# A nanobody against a helical face of bacterial arsenate reductase

This site on bacterial arsenate reductase posed a problem of mixed chemistry. Two alanine-rich helices offered a surface made largely of methyl groups and backbone, bordered by charged side chains that included three consecutive aspartates. A binder had to cover the nonpolar surface while accommodating the charges beside it. All structures and outcomes described here came from computational prediction rather than measurement, and real binding may differ.

Target sequence: MTPDEIVIWHNPRCSKSRAALERIEARGLTPRVVRYLDTPPPAEEIARVAAAVGGARALIRKAEPEYKGLGLDDPAKDDDALVAAMAATPRLIERPVVLRGGRAVVGRPTEAIDTLL

Starting nanobody: DVQLVESGGGLVQPGGSLRLSCAASGFTFSIRAMGWFRQAPGKEREFIGAIRLKFGFTYYAVSEKGRFTISRDNSKNTLYLQMNSLRPEDTAVYYCAASVSQRVGTGEELFDYWGQGTLVTVSS

The predicted pose of the binder on its target:
């Protein structure tokens, strides 16, 4: 991974994910697009991104039925459990995630990604 | 009540390899992560990488270019840092650290226990 490479964890069915991609491209940048639902990141990469966004609770998608169904809303669940769950069930990963130079931002709201552009 | 003792530091030539060890003792049952930091002369202490102990996930600073590998021996509460292709800019004091935090992170504030450090010198 190069320090200046922009990567987006992308779901094309998600309007915020599409908006983030458009925002990156409007700046003249070409991100590497990771379709994380089709090609899930390994647990080690999810852990690294979780650390970069401020913890696994900042990365996990709480709107998914599996979030409550797996007891992940319990505040006693540590980040180890959340990372393992996201690796096993990639729908649990919030989107979009924009990565650059070891930093990561969840694009909610979309303009939050500007800190990386 | 947790003690961390690093060993394995020393003088090494550029291009060489070195393996650091960190033995943890005391009341270690609360430790959720162990990791490595380093501090080069005149610089801030910087995160190298860590392992989360429950599932064994490792994660590294992005500046780390794959030359360093973290592993541990579960039976001995010992953390390792394998360093390959060493360069003069890798000269630093290397610290073992341990965290009780539920949260993954790279900041020093997330690590509760620290070793005294072991010096690695890469001669040019």
């Amino acid at each position: 991974m190069t320090p200046d490479e922009i990567v987006i964890w992308h779901n094309p069915r998600c309007s915020k994910s599409r908006a983030a991609l458009e925002r990156i491209e409007a700046r003249g940048l070409t991100p590497r697009v990771v379709r994380y639902l089709d090609t899930p990141p390994p647990a080690e990469e999810i852990a690294r991104v979780a650390a970069a966004v401020g913890g696994a609770r900042a990365l996990i998608r709480k709107a998914e039925p599996e979030y409550k169904g797996l007891g992940l809303d319990d505040p006693a669940k540590d980040d180890d459990a959340l990372v393992a769950a996201m690796a096993a069930t990639p729908r649990l990963i919030e989107r979009p995630v924009v990565l650059r130079g070891g930093r990561a931002v969840v694009g909610r709201p979309t303009e939050a990604i500007d800190t990386l552009l | 009540d947790v003690q961390l003792v690093e060993s394995g530091g020393g003088l090494v030539q550029p291009g060489g390899s070195l393996r650091l060890s960190c033995a943890a003792s005391g009341f270690t049952f609360s430790i959720r992560a162990m990791g490595w930091f380093r501090q080069a002369p005149g610089k801030e202490r910087e995160f190298i990488g860590a392992i989360r102990l429950k599932f064994g996930f490792t994660y590294y600073a992005v500046s780390e270019k794959g030359r360093f590998t973290i592993s541990r021996d579960n039976s001995k509460n010992t953390l390792y840092l394998q360093m390959n292709s060493l360069r003069p800019e890798d000269t630093a004091v290397y610290y073992c650290a341990a965290s009780v935090s539920q949260r993954v992170g790279t900041g020093e504030e997330l690590f509760d226990y620290w070793g005294q450090g072991t010096l690695v010198t890469v001669s040019s």

Residues are numbered sequentially along each chain, without an antibody numbering scheme. In the starting model, binder R32 in CDR1 and R52 in CDR2 formed salt bridges with target D78 and D80, respectively. The CDR2 aromatics F55, F57 and Y59 lay across the helices, CDR3 hydrogen-bonded to target G54, A76 and D79, and framework V62 rested against target M1, R48 and G102. Each variant was compared with the parent sequence, meaning the best design at that point.

## CDR3 and the alanine-rich helix

V104→F was predicted to be tolerated, ranking about level with the parent sequence. The valine had lain against target A50, A51 and D79, with a backbone hydrogen bond to D79. Phenylalanine kept these contacts and reached A47 as well, but the nanobody adopted a different pose. The larger side chain brought no net gain, and the parent sequence stayed as it was.

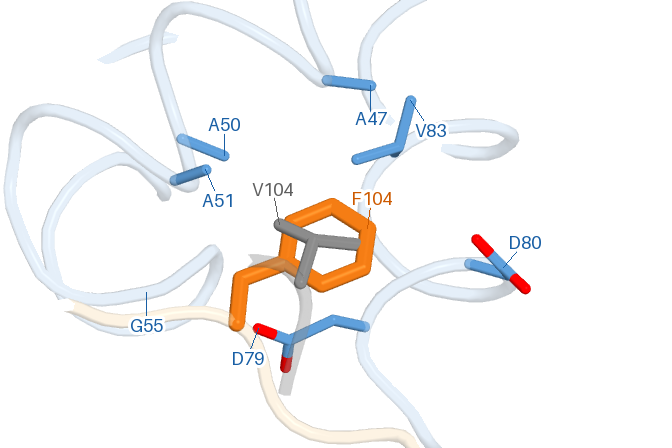
V104→F is shown with the old side chain in gray, the new one in orange, and target residues including A47, A50, A51 and D79 in blue. The close-ups each come from a single predicted structure, whose polar contacts are dashed; the text goes by what most predictions agree on, which may be fewer bonds.

Next door, G105→W was predicted to be severely damaging. The glycine had only grazed target A51, and with tryptophan the nanobody could not be placed reliably. There was probably too little room for an indole so near the helix, or the loop needed the backbone freedom of glycine.

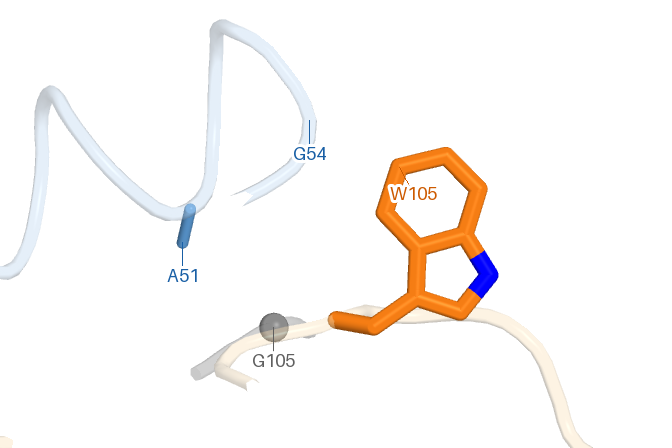
G105→W is shown beside target A51 and G54.

## CDR2 and CDR3 across the two helices

The replacement Y59→E was predicted to do heavy damage. The tyrosine had rested on target R48 and A51, whereas the variant yielded no dependable complex. Glutamate could in principle pair with R48, but that possibility apparently did not make up for losing a broad ring against the helix.

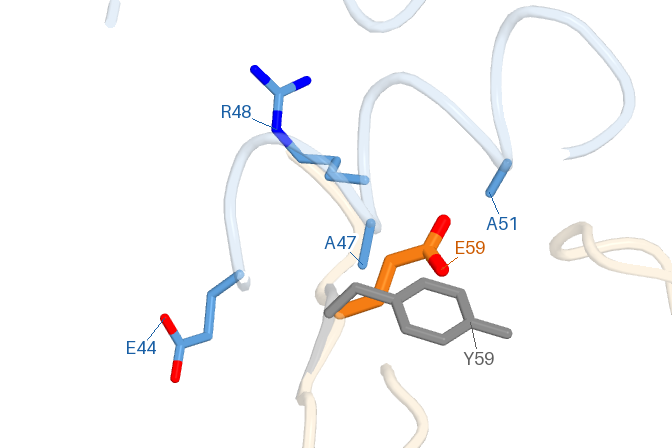
Y59→E is overlaid on the parent's pose, near target E44, A47, R48 and A51.

Together, R52→E and F57→M were predicted to be strongly damaging. Binder R52 had formed a salt bridge with target D80, and F57 had covered target A43, D80, V83 and A84. No credible pose remained. Glutamate would set one acid against another, and methionine would trade a flat ring for a flexible chain, so either could have been responsible.

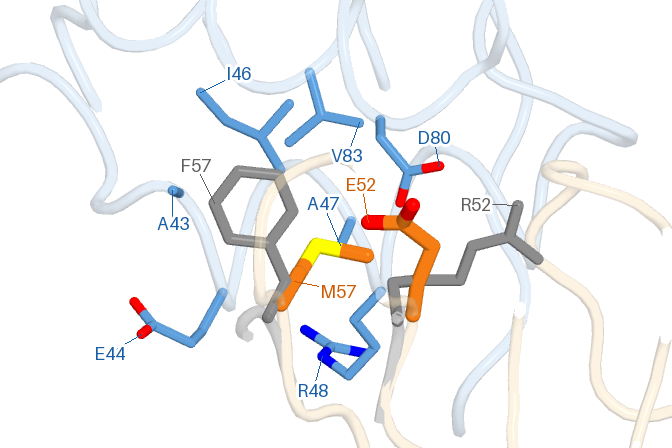
R52→E and F57→M are overlaid on the parent's pose, with target residues including A43, A47, D80 and V83.

Combining F55→L with V104→F was predicted to be advantageous. Leucine kept the contact with target D80 and gave up the one with A84. Binder F104 preserved the backbone hydrogen bond and the packing on target A51 and D79, exchanging A50 for A47, D80 and V83. Binder K54 also gained a salt bridge with target D78. Since V104→F alone had been neutral, the benefit probably came from the leucine or from the way the two replacements fitted together. Both entered the parent sequence.

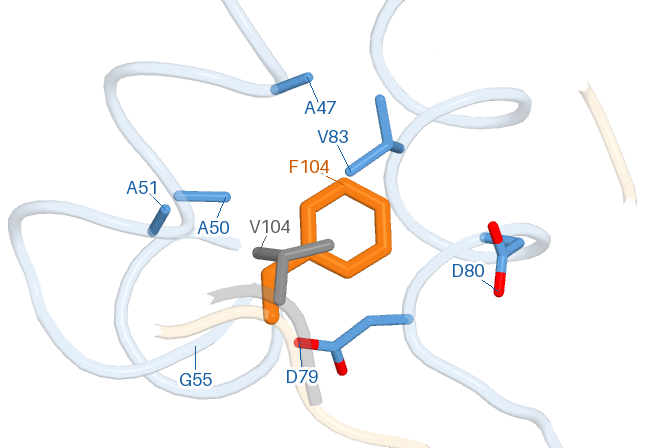
V104→F is shown among target A47, A50, A51, D79, D80 and V83.

The variant carrying F57→S and F104→R was predicted to be highly damaging. In the new parent, both rings had touched target A47, D80 and V83, and without them the placement of the nanobody became uncertain. Serine would leave much of this patch uncovered, while arginine would bring a charge onto alanine methyl groups. Their effects could not be separated.

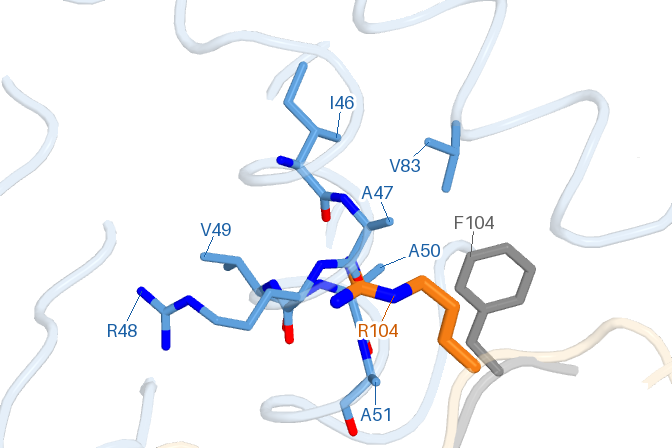
F104→R is overlaid on the parent's pose, near target A47, A50, A51 and V83.

Severe damage was also predicted for R52→H with F104→I. The nanobody took up a different pose, in which H52 had no consistent contact to replace the salt bridge with target D80. I104 retained only the backbone hydrogen bond to target D79. Histidine is shorter than arginine and mostly uncharged at neutral pH, which made it a plausible cause, although this pair alone could not establish that.

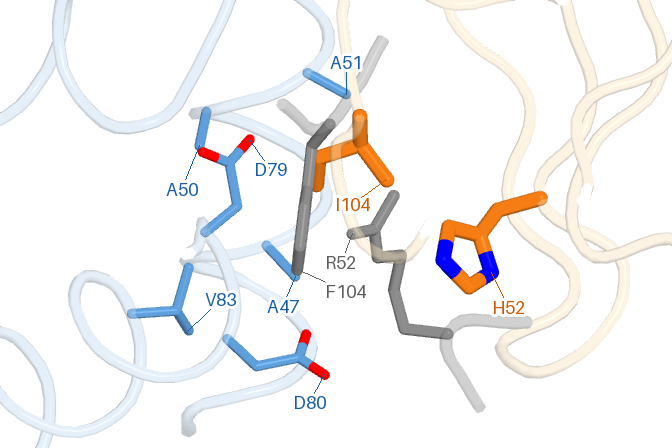
R52→H and F104→I are shown with target A47, A51, D79, D80 and V83.

Y59→D was predicted to be very damaging. The tyrosine's packing against target R48 and A51 gave way to a complex with no well-defined arrangement. Both acidic replacements had now fared badly here, suggesting that the ring's coverage mattered, or that negative charge was unwelcome at an already acidic site.

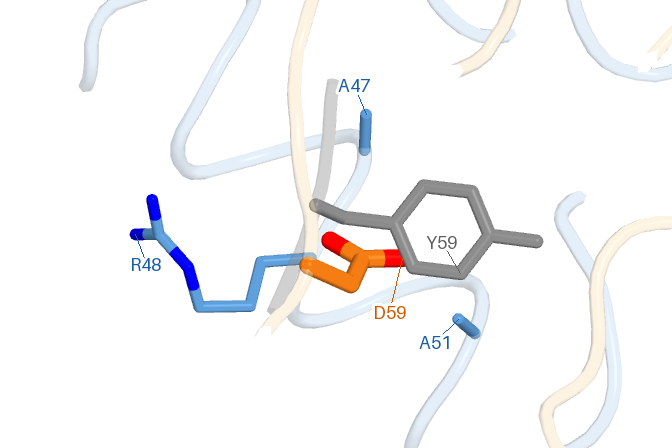
Y59→D is shown beside target A47, R48 and A51.

## The aspartate cluster and its surroundings

Making R32→K and K54→R together was predicted to be strongly damaging, even though charge was conserved. Both original residues had formed salt bridges with target D78, and neither replacement held a steady contact. The pose shifted: binder R52, L55 and F57 lost their contacts with target D80, while F57 gained target R48 and A51, and Y59 gained A52. Lysine and arginine differ in reach and hydrogen-bonding geometry, which may explain why positive charge alone was insufficient.

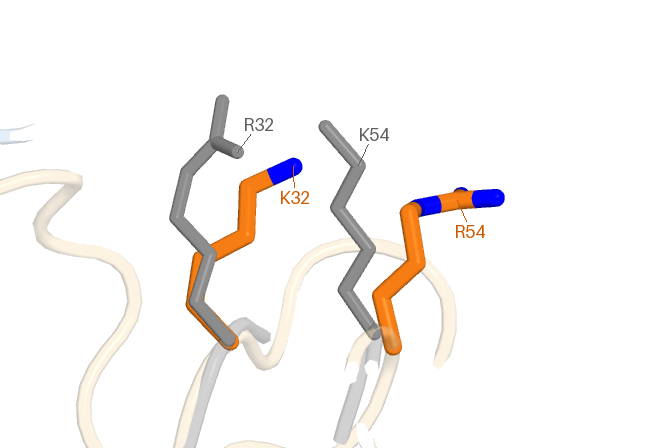
R32→K and K54→R are shown with the parent binder overlaid on the variant's pose, with no target residue near enough to draw.

For R52→Y with G105→A, the prediction was again highly damaging. The parent had a salt bridge to target D80 and a glancing contact with A51 at these positions, but the variant had no trustworthy pose. Tyrosine removed the charge and alanine added a methyl group close to the helix, so both may have contributed.

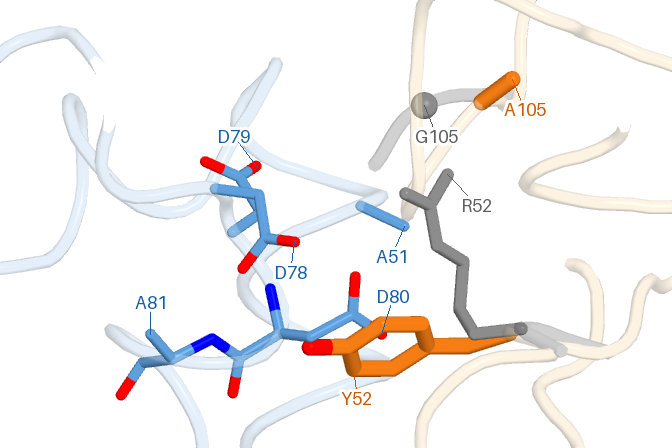
R52→Y and G105→A are overlaid on the parent's pose, near target A51, D78, D79 and D80.

K54→P paired with F57→N was predicted to be severely damaging. The lysine had engaged target D78 and D80, and the phenylalanine had spanned both helices, touching A43, A47, D80, V83 and A84. The variant could not be positioned with confidence. Proline removed a charge and may have distorted CDR2, while asparagine was probably a poor match for the largely nonpolar patch.

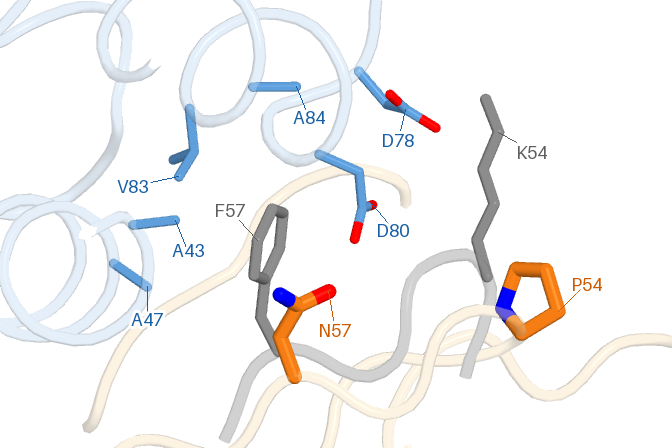
K54→P and F57→N are overlaid on the parent's pose, with target A43, A47, D78, D80, V83 and A84.

## The surface between target A51 and D80

On its own, F104→I was predicted to be advantageous, and it was carried forward. Isoleucine kept the packing on target A51 and D79 and the backbone hydrogen bond, but no longer reached A47, D80 or V83. Binder K54 also lost its salt bridge with target D78, and R103 its packing on G54. These losses did not explain the improvement. The result did, however, point to histidine as the liability in the earlier pairing of R52→H with F104→I.

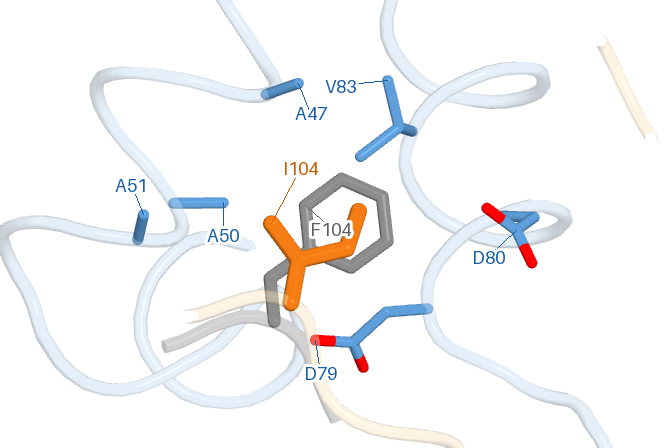
F104→I is shown among target A47, A50, A51, D79, D80 and V83.

R52→V with I104→V was predicted to be heavily damaging. In a changed pose, V52 made no lasting contact where arginine had paired with target D80. V104 held the backbone hydrogen bond to target D79 but none of the isoleucine's packing. Valine had packed at position 104 in the starting design, so the loss of arginine was the likelier main cause.

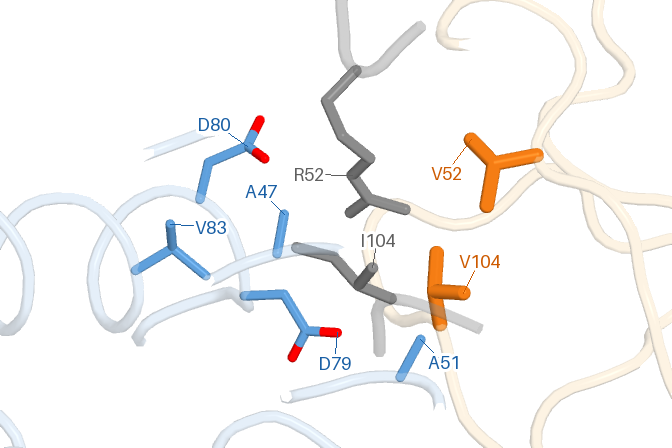
R52→V and I104→V are shown with target A47, A51, D79, D80 and V83.

The single replacement G105→A was predicted to be damaging, though the drop was smaller than that seen with tryptophan. Alanine, like glycine, only brushed target A51, so the contacts offered no explanation. A loop conformation favoring glycine, or very limited space, would fit the results at this position.

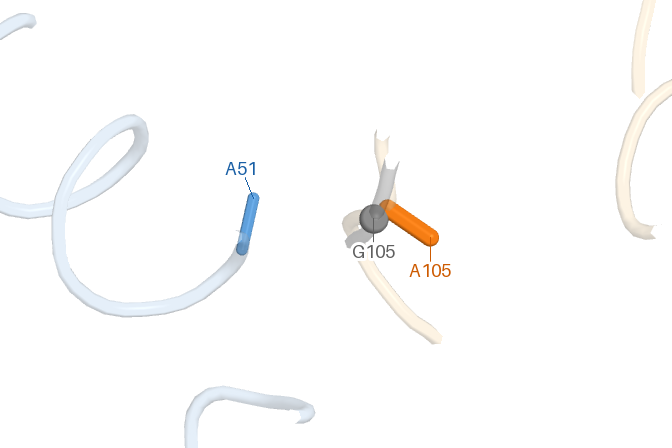
G105→A is shown next to target A51.

Introducing Q102→R and T106→F was predicted to be advantageous, and both were kept. Arginine reproduced the glutamine's contacts: a hydrogen bond to the backbone of target A76, packing on D78, and a backbone-to-backbone hydrogen bond with D79. Where threonine had scarcely reached target A51, phenylalanine lay against both A51 and A52. The added nonpolar coverage may have helped, as may a positive charge near the aspartates, but neither replacement was tested alone.

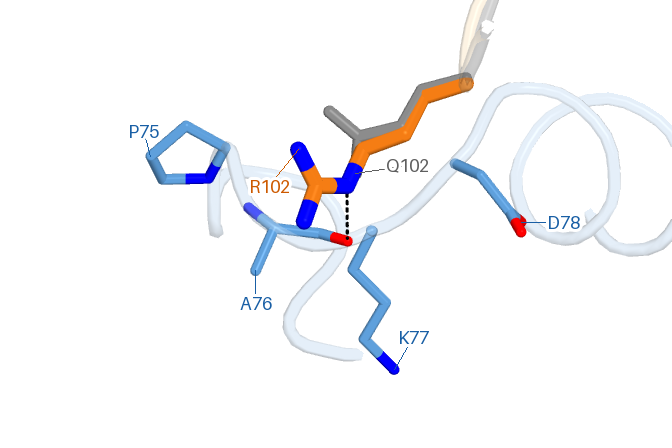
Q102→R is shown beside target P75, A76, K77 and D78.

## The interface as a whole

The best design carried F55→L, Q102→R, V104→I and T106→F relative to the start. It ranked far above the starting nanobody, and its confidently predicted interface also included a hydrogen bond between binder T58 and target E44.

Final nanobody: DVQLVESGGGLVQPGGSLRLSCAASGFTFSIRAMGWFRQAPGKEREFIGAIRLKLGFTYYAVSEKGRFTISRDNSKNTLYLQMNSLRPEDTAVYYCAASVSRRIGFGEELFDYWGQGTLVTVSS

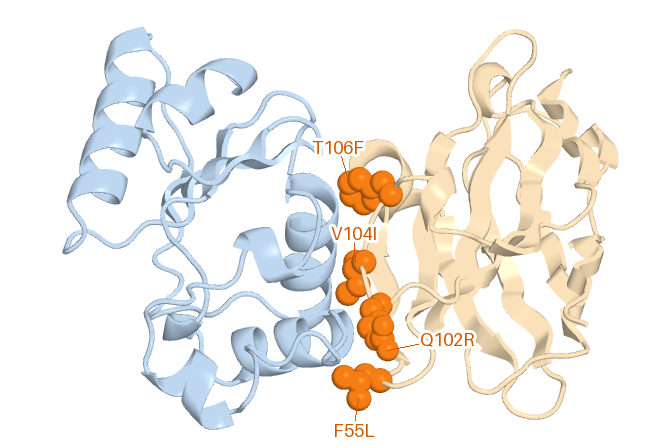
The final complex is shown with the target in pale blue, the binder in pale orange, and the side chains that differ from the start as orange spheres.

At the target's aspartates, the predictions favored well-placed positive side chains, with binder R52 against D80 and R32 against D78. Every variant that replaced R52 fared much worse, although each carried a second replacement. Either glutamine or arginine at binder position 102 supported the hydrogen bonds to target A76 and D79.

Over the helices, the predictions favored aromatic coverage by binder F57 and Y59, with the most direct evidence for Y59. Position 104 suited a hydrophobic side chain, with isoleucine preferred to phenylalanine, and position 105 was best left as glycine. L55, R102 and F106 were favored as members of pairs. The changes to avoid, as modelled, were acids at position 59, added bulk at 105, removal of the charge at 52, and combinations that put polar residues at 57 or disturbed the basic pair at 32 and 54.